# Designing a Nanobody Against the Helix and Strands of a STAS/SEC14 Domain

On the helix that forms one side of this binding site, an asparagine sits among leucines: a polar side chain in greasy surroundings. A binder here must cover the leucines while also satisfying the asparagine. The target is a STAS/SEC14 domain-containing protein from Asticcacaulis, and the binder is a nanobody, a single antibody domain.

Target sequence: MPSELFKLSVDHDLKLISMRLKGSEASAYYVDRMLAGYDGIDAPCLYDWLLDYRQFSGIIEGQDVERLAQHWRDLADGQSAGSKIAVVTDDVLTPARANAFRHLFPKDEIRTFHDLNTALVWLKHIDVGR

Starting nanobody sequence: QVQLQESGGGLVQAGGSLRLSCKASGISFSELFVTWYRQAPGKERELVALIDVDEPMATVDSVKGRFTISRDNVQNTVYLEMNNLKPEDTAVYYCNAFDLEDFASYWGQGTQVTVSS

The two are predicted to dock like this:
């Protein structure tokens, strides 16, 4: 089901936005849904992000990453202290892709993880070993 | 229906100890990421301790060495053992459980801890 290929949850008490991508649909399918999720959140730059890519086998194209980055900068209103963005993946290429696009998110800290538990510990501002 | 119930709070003298409990019904703690938070009057809610599904626990620096979090999956309960309590530990303590599969979050109602000098 297309709706099962993307899940988004917002926890306003934890200031946490969680997303899960599945499958390999076109890059714009996922990015359009991410952007729609951002629009529903007041001051999303105050939130941290948990991105579960473990079942995602597609590619987020550079032009769509640029769309995300521009929208994020617009929402941050130049005042963001920066968000923690945890990307959870078993894929060996995803860390390199995240690093290649890091310059588009200069105020944010992006890290990759192999499991959701370690990612959540990091997001809660407790330092963890890899 | 999932519910979390904190208990074990109360009034204690500085240097004393308390054990807080967070008991779950309608869901198994063995599959949840569990966190204790506290909120003092007029302050933001703050993280105190966490325990993940695979058992590494962690505490924030201000309570390190004094607080221990543990899980009993048979009783479906998470504990916060608080030792050498200080007046600055006075707060309402909340447990939060986060389901890693559906991203659902559950909160208890809180239990008051008051540490007198």
């Amino acid at each position: 089901m297309p709706s099962e290929l993307f899940k988004l949850s917002v926890d306003h008490d934890l200031k946490l936005i969680s997303m899960r991508l599945k499958g390999s649909e076109a890059s714009a399918y996922y990015v359009d849904r991410m952007l729609a999720g951002y629009d529903g959140i007041d001051a999303p730059c105050l939130y941290d992000w948990l991105l579960d890519y473990r079942q995602f086998s597609g590619i987020i194209e550079g032009q769509d990453v640029e769309r995300l980055a521009q929208h994020w900068r617009d929402l941050a209103d130049g005042q963001s202290a920066g968000s923690k963005i945890a990307v959870v993946t078993d894929d060996v290429l995803t860390p390199a892709r995240a690093n290649a696009f890091r310059h588009l998110f200069p105020k944010d800290e992006i890290r990759t993880f192999h499991d959701l538990n370690t990612a959540l510990v990091w997001l809660k501002h407790i330092d963890v070993g890899r | 229906q999932v519910q979390l119930q904190e208990s074990g709070g109360g009034l204690v003298q500085a240097g004393g100890s308390l054990r807080l409990s967070c008991k779950a019904s309608g869901i198994s703690f063995s599959e949840l990421f569990v966190t204790w938070y506290r909120q003092a009057p007029g302050k933001e809610r703050e993280l105190v301790a966490l325990i993940d599904v695979d058992e590494p626990m962690a505490t924030v620096d201000s309570v390190k060495g004094r607080f221990t979090i543990s899980r009993d999956n048979v009783q479906n309960t998470v504990y916060l053992e608080m030792n050498n309590l200080k007046p600055e530990d006075t707060a309402v303590y909340y447990c939060n459980a986060f389901d890693l599969e559906d991203f659902a979050s559950y909160w208890g109602q809180g239990t008051q801890v008051t540490v007198s000098s």

Residues are numbered sequentially along each chain, not by an antibody numbering scheme. The asparagine is target N117. Its helix also presents L116, L120, V121 and K124, while neighboring strands and loops offer K7, D11, L14, L16, S18 and R20.

In the starting design, the binder's F33, in the first binding loop (CDR1), covered target N117, L120, V121 and K124. From CDR2, L50 lay against target V121, K124 and I126, and V53 met N117 with both its side chain and a backbone hydrogen bond. From CDR3, F98 and L100 covered target leucines, F103 rested on the strands, and S105 hydrogen-bonded to D11.

Everything below is calculated: the structures are predicted, and each verdict comes from a prediction model's estimate of the interface, not from a laboratory assay. Each mutant is compared with the running best, which at the outset is the starting design.

## Mutant 1: V to K at 53, D to S at 54, F to Q at 103

The first mutant combined V to K at position 53 and D to S at position 54, both in CDR2, with F to Q at position 103 in CDR3. Following these mutations, the complex with the target was predicted to be far less stable, and the starting design remained the running best.

The binder's F103 had lain across target K7, S9, S18, M19 and R20, with a backbone hydrogen bond to S9. V53 had contacted N117, which D54 only grazed. The model found no trustworthy placement for the mutant, so its new contacts cannot be read. Replacing a large aromatic ring with polar glutamine probably cost contact with the strands, but the three mutations were not separated.

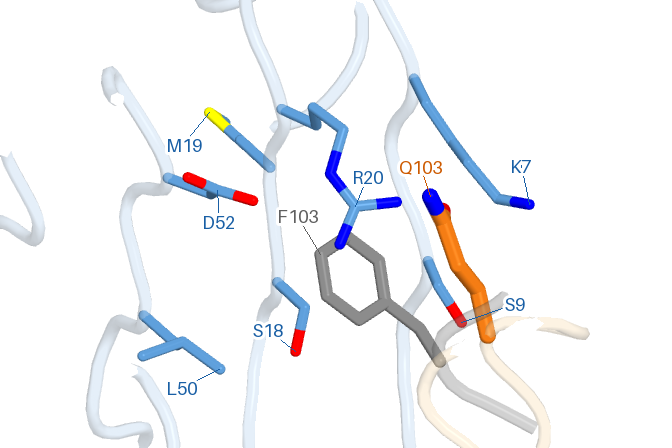
Close-up of F to Q at position 103, laid onto the earlier design's pose, with target K7, S9, S18, M19, R20, L50 and D52; the old side chain is gray, the new one orange and the target blue. Each close-up shows one of several predicted models, with close polar atoms joined by dashes; the description keeps to bonds found in a majority of the models.

## Mutant 2: F to V at 33, F to Y at 98, D to T at 102

This mutant carried F to V at position 33 in CDR1, with F to Y at position 98 and D to T at position 102 in CDR3. According to the structural model, the combination decreased binding to the target, a plain loss. The running best was unchanged.

F33 had touched four target residues; V33 kept only L120. Y98 retained L16 and L120, reached L14 and hydrogen-bonded to target S18. T102 lost the backbone hydrogen bond that D102 had made to K7. Valine is much smaller than phenylalanine, which probably explains the contacts lost at position 33, though the share of each mutation in the outcome is unknown.

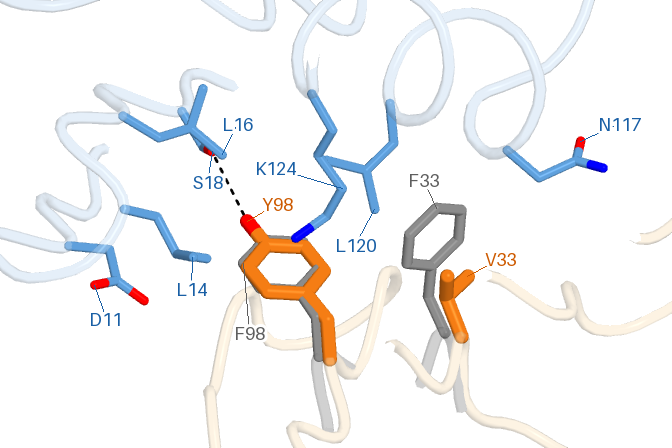
Close-up of F to Y at position 98 and F to V at position 33, with target D11, L14, L16, S18, N117, L120 and K124.

## Mutant 3: N to Y at 96, L to Y at 100, S to V at 105

Three CDR3 mutations came together: N to Y at position 96, L to Y at position 100 and S to V at position 105. Once this variant was adopted, the binder was predicted to bind the target far more loosely, so it was set aside.

In the running best, N96 merely brushed target L14, L100 covered L116 and L120 while its backbone hydrogen-bonded to R20, and S105 hydrogen-bonded to D11. No reliable pose emerged for the mutant. One likely cost is at position 105, where valine's side chain cannot form a hydrogen bond to D11.

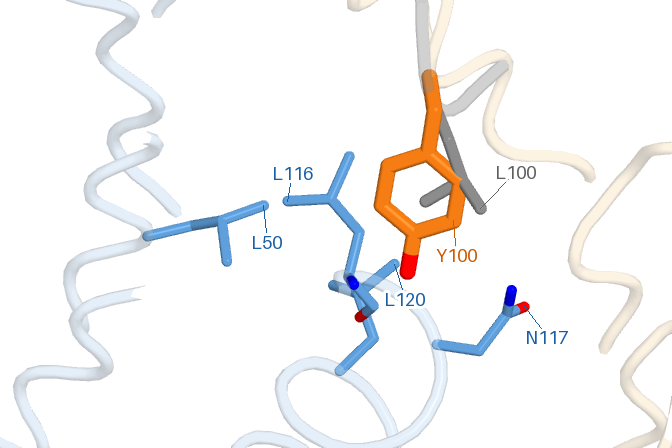
Close-up of L to Y at position 100, laid onto the earlier design's pose, with target L50, L116, N117 and L120.

## Mutant 4: F to Y at 33, L to M at 50, V to D at 53

Here F to Y at position 33 in CDR1 joined L to M at position 50 and V to D at position 53 in CDR2. Predicted engagement of the target by this variant waned sharply, and the running best stood.

Y33 gained a hydrogen bond to target N117 but no longer covered V121 or K124. M50 touched L120 and V121, giving up K124 and I126. D53 held no lasting contact, whereas V53 had met N117 through side chain and backbone. The binder's D52 exchanged its packing on N117 for a hydrogen bond. The new polar contacts probably did not repay the lost coverage.

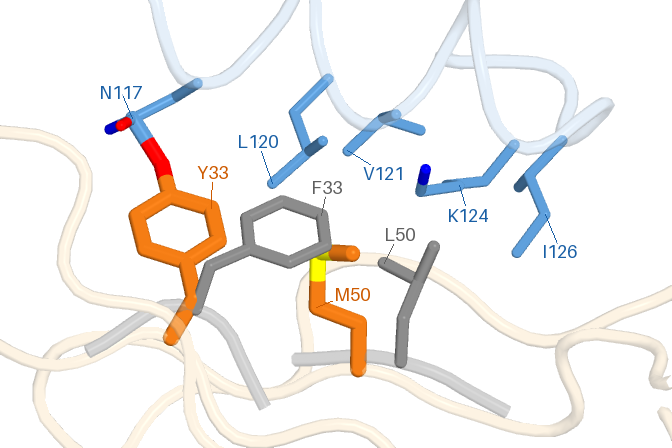
Close-up of F to Y at position 33 and L to M at position 50, with target N117, L120, V121, K124 and I126.

## Mutant 5: L to I at 50, N to S at 96, F to M at 103

This mutant paired L to I at position 50 in CDR2 with two CDR3 mutations, N to S at position 96 and F to M at position 103. All told, the variant was predicted to bind the target much more weakly, and it was not carried forward.

The original L50 lay against target V121, K124 and I126, and F103 spanned the strand residues from K7 to R20. The mutant's pose was too uncertain to show what replaced those contacts. Methionine is hydrophobic but lacks an aromatic ring, a possible reason for part of the loss.

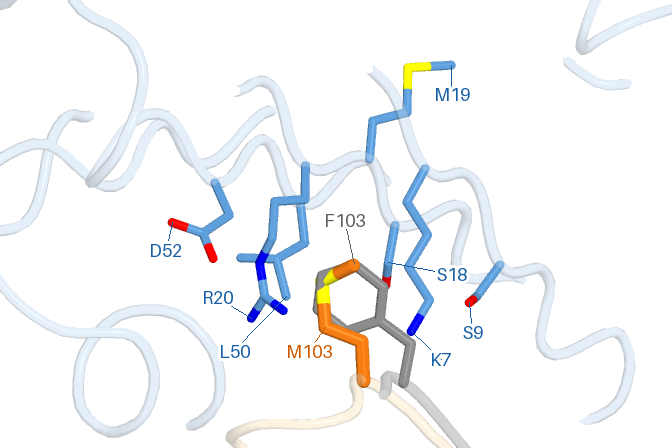
Close-up of F to M at position 103, with target K7, S9, S18, M19, R20, L50 and D52.

## Mutant 6: V to Y at 53, N to D at 96

The next pair was V to Y at position 53 in CDR2 and N to D at position 96 in CDR3. The mutations yielded a binder that, compared to the running best, was predicted to grip the target far less firmly. The starting design still led.

V53 had contacted target N117, and N96 had only skimmed L14. Without a dependable pose, the mutant's contacts remain unknown. Tyrosine is far bulkier than valine and may not have fitted beside N117; the aspartate's contribution cannot be separated.

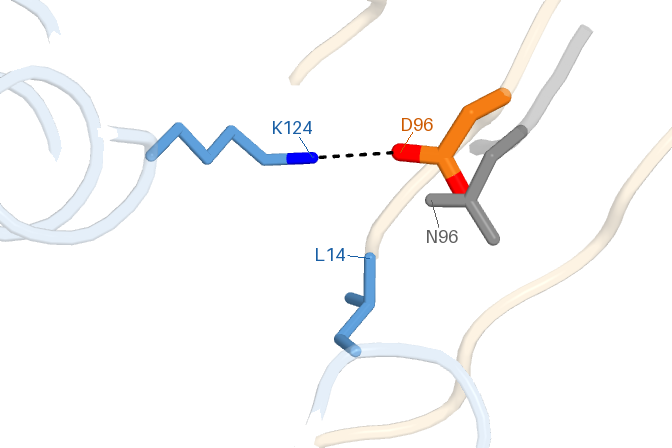
Close-up of N to D at position 96, with target L14 and K124.

## Mutant 7: L to F at 50, L to Y at 100, S to A at 105

This variant combined L to F at position 50 in CDR2 with L to Y at position 100 and S to A at position 105 in CDR3. Following these changes, the modelled complex was far less stable, and the running best did not move.

F50 kept target V121 and I126 and added V128, but left K124. Y100 preserved the backbone hydrogen bond to R20 and the packing on L116 and L120, adding N117. A105 lost the hydrogen bond to D11, as expected for a side chain without a polar group. Elsewhere, F33 came away from N117, F98 from L16 and F103 from K7. So many contacts survived that the list does not fully explain so large a drop.

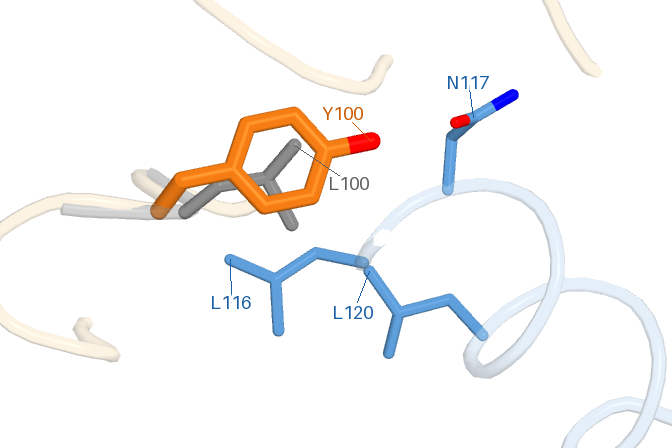
Close-up of L to Y at position 100, with target L116, N117 and L120.

## Mutant 8: A to E at 58, F to S at 98, F to L at 103

A to E at position 58 in CDR2 was tested with F to S at position 98 and F to L at position 103 in CDR3. According to the structural model, this set greatly decreased binding to the target, leaving the starting design in place.

A58 had rested on target I126, F98 on L16 and L120, and F103 on the strands. The mutant had no pose firm enough to interpret. Serine is small and polar, so it probably could not replace phenylalanine's cover over two hydrophobic residues.

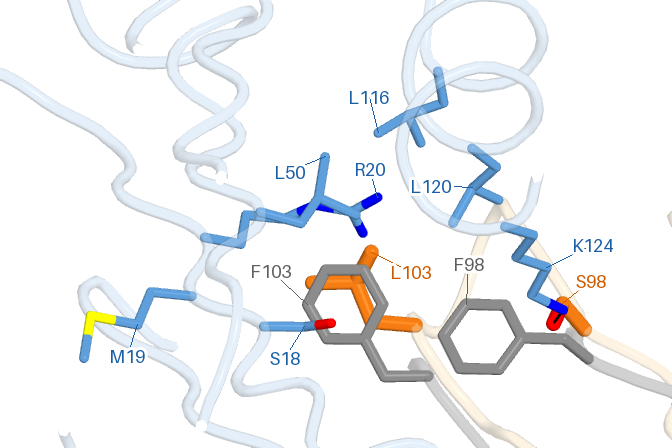
Close-up of F to L at position 103 and F to S at position 98, with target S18, M19, R20, L50, L116, L120 and K124.

## Mutant 9: L to F at 50, E to Y at 101

Two mutations were made, L to F at position 50 in CDR2 and E to Y at position 101 in CDR3. Once they were adopted, the binder was predicted to bind the target far more loosely, and the running best was retained.

L50 had covered target V121, K124 and I126, while E101 had offered a backbone hydrogen bond to R20. The mutant's placement was unreliable, so the contacts do not explain the result or divide the blame.

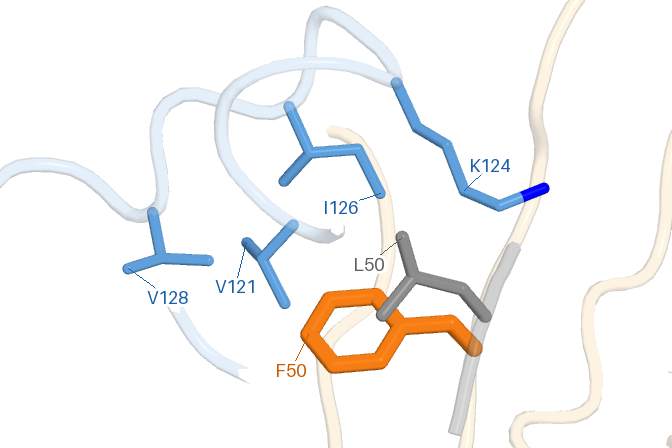
Close-up of L to F at position 50, with target V121, K124, I126 and V128.

## Mutant 10: F to W at 33, V to N at 53

F to W at position 33 in CDR1 was combined with V to N at position 53 in CDR2. Computed engagement of the target by the variant waned, a plain loss rather than a large one. The running best persisted.

W33 gained a hydrogen bond to target N117 and kept L120 and V121, but lost K124. N53 only skimmed N117, without V53's backbone hydrogen bond. The binder's L50 also left V121, and D52 left N117. Swapping hydrophobic valine for polar asparagine probably weakened the local packing.

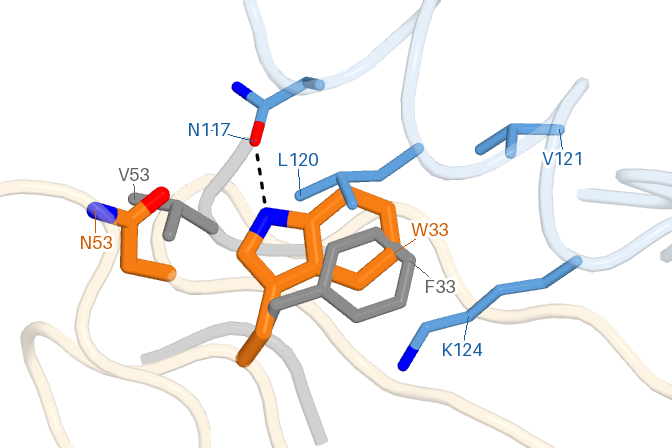
Close-up of F to W at position 33 and V to N at position 53, with target N117, L120, V121 and K124.

## Mutant 11: F to Y at 33, E to D at 101, S to V at 105

This mutant joined F to Y at position 33 in CDR1 with E to D at position 101 and S to V at position 105 in CDR3. All told, it was predicted to bind the target much more weakly, and it was dropped.

The residues replaced had covered the helix (F33), hydrogen-bonded through the backbone to target R20 (E101) and hydrogen-bonded to D11 (S105). No credible pose was available afterward. Losing serine's polar group may again have mattered, but the other two mutations cloud that reading.

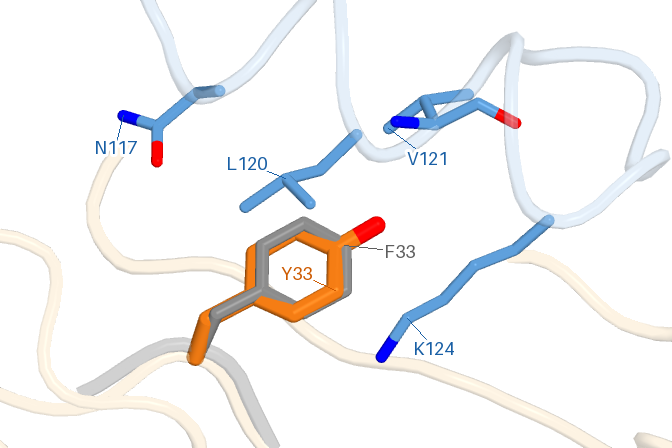
Close-up of F to Y at position 33, with target N117, L120, V121 and K124.

## Mutant 12: T to D at 35, L to Y at 50, S to K at 105

T to D at position 35 in CDR1, L to Y at position 50 in CDR2 and S to K at position 105 in CDR3 were made together. They yielded a binder that, compared to the running best, was predicted to grip the target far less firmly. The starting design stayed ahead.

T35 had lightly touched target K124, L50 had packed beside it, and S105 had hydrogen-bonded to D11. Opposite charges at D35 and K124, or at K105 and D11, might look attractive on paper, yet the model settled on no clear arrangement, and the loss remains unexplained.

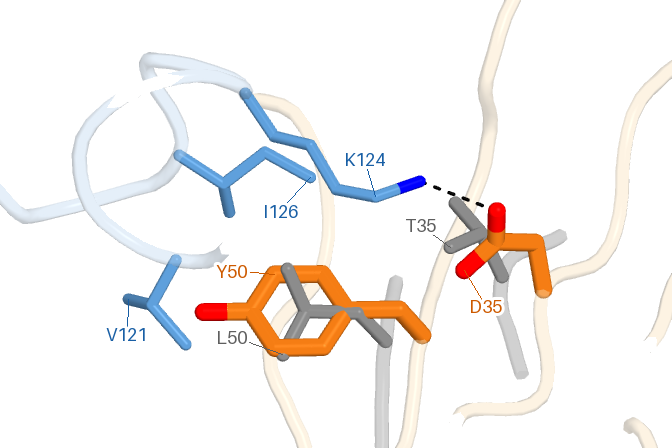
Close-up of L to Y at position 50 and T to D at position 35, with target V121, K124 and I126.

## Mutant 13: T to D at 35, F to I at 98, L to Q at 100

T to D at position 35 in CDR1 appeared with F to I at position 98 and L to Q at position 100 in CDR3. Following these mutations, the complex was predicted to be far less stable, and the running best was kept.

D35 did form a salt bridge with target K124, and the binder's R45 formed one with D13. But I98 made only glancing contacts, and Q100 lost both the packing on L120 and the backbone hydrogen bond to R20. F33 also left V121, and Y37 lost its hydrogen bond to K124. The new charge pairs probably could not offset the loss of hydrophobic cover.

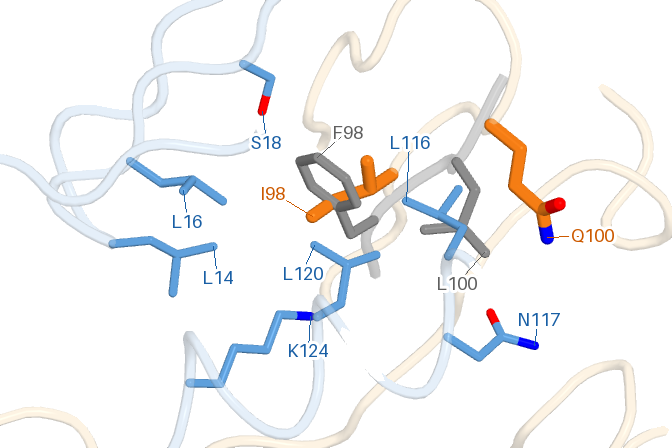
Close-up of L to Q at position 100 and F to I at position 98, with target L14, L16, S18, L116, N117, L120 and K124.

## Mutant 14: P to I at 56, F to Y at 98

This pair consisted of P to I at position 56 in CDR2 and F to Y at position 98 in CDR3. According to the structural model, it increased binding to the target, a plain gain, and both mutations were carried forward in a new running best.

P56 had made no lasting contact; I56 packed against target R130. Y98 kept L16 and L120, added L14 and hydrogen-bonded to S18. The binder's L100 reached N117 and E101 formed a salt bridge with R54, although L50 left V121. Tyrosine's added hydroxyl on an aromatic ring plausibly helped, but the pair does not show which mutation mattered more.

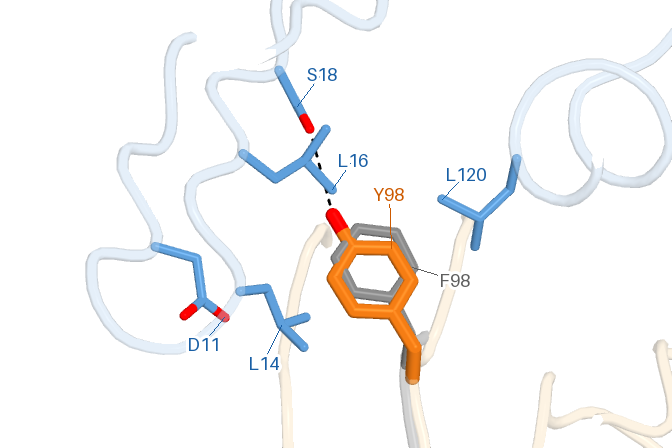
Close-up of F to Y at position 98, with target D11, L14, L16, S18 and L120.

## Mutant 15: D to S at 52, Y to F at 98, D to T at 102

On that new background came D to S at position 52 in CDR2, with Y to F at position 98, restoring the original residue, and D to T at position 102 in CDR3. Once the variant was adopted, the binder was predicted to bind the target more tightly, again a plain gain. All three mutations were carried forward, alongside I56.

S52 still packed on target N117 but gave up D52's salt bridge with R130. F98 kept L16 and L120 while losing L14 and the hydrogen bond to S18. T102 preserved the backbone hydrogen bond to K7. I56 gained T118, and D54 packed on N117, though near the like-charged D115. L100 left L120. With these gains and losses mixed, the contacts do not clearly explain the improvement.

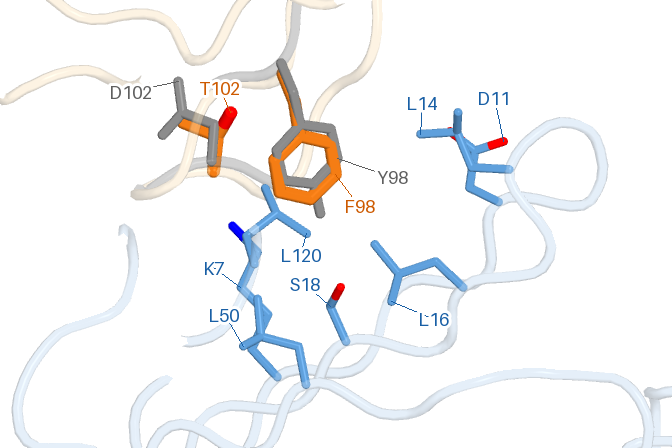
Close-up of Y to F at position 98 and D to T at position 102, with target K7, D11, L14, L16, S18, L50 and L120.

## The final design

The last mutant was the overall best, predicted to bind far more strongly than the starting design. It differs from the start by S52, I56 and T102; position 98 is phenylalanine once more.

Final nanobody sequence: QVQLQESGGGLVQAGGSLRLSCKASGISFSELFVTWYRQAPGKERELVALISVDEIMATVDSVKGRFTISRDNVQNTVYLEMNNLKPEDTAVYYCNAFDLETFASYWGQGTQVTVSS

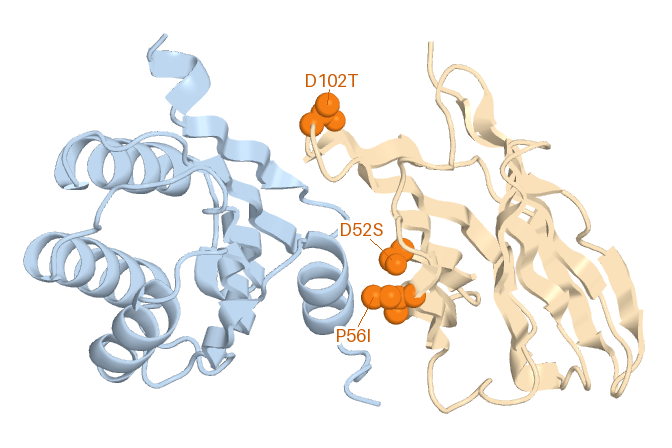
The whole final complex, with the target in pale blue, the binder in pale orange and the side chains that differ from the start as orange spheres.

## What this target wants from a binder

The predictions favor a broad aromatic and aliphatic surface against the helix. At position 33, phenylalanine was kept over valine, tyrosine and tryptophan. At 50, leucine outlasted methionine, isoleucine, phenylalanine and tyrosine; at 100, leucine outlasted tyrosine and glutamine. Position 98 favors an aromatic residue: phenylalanine and tyrosine both appeared in improved designs, while serine and isoleucine appeared only in losing ones.

Beside target N117, valine at 53 is the safest choice, since lysine, aspartate, tyrosine and asparagine all accompanied losses. Against the strands, phenylalanine at 103 is favored over glutamine, methionine and leucine. Near D11, serine at 105 is favored over valine, alanine and lysine.

Isoleucine at 56 was present in both improvements, and serine at 52 and threonine at 102 in the second. Threonine at 102 had also appeared in a losing combination, so its effect may depend on its partners. What the predictions advise against is trading hydrophobic cover for a new polar contact or salt bridge. Because every mutant combined several mutations, these are leanings, not isolated effects.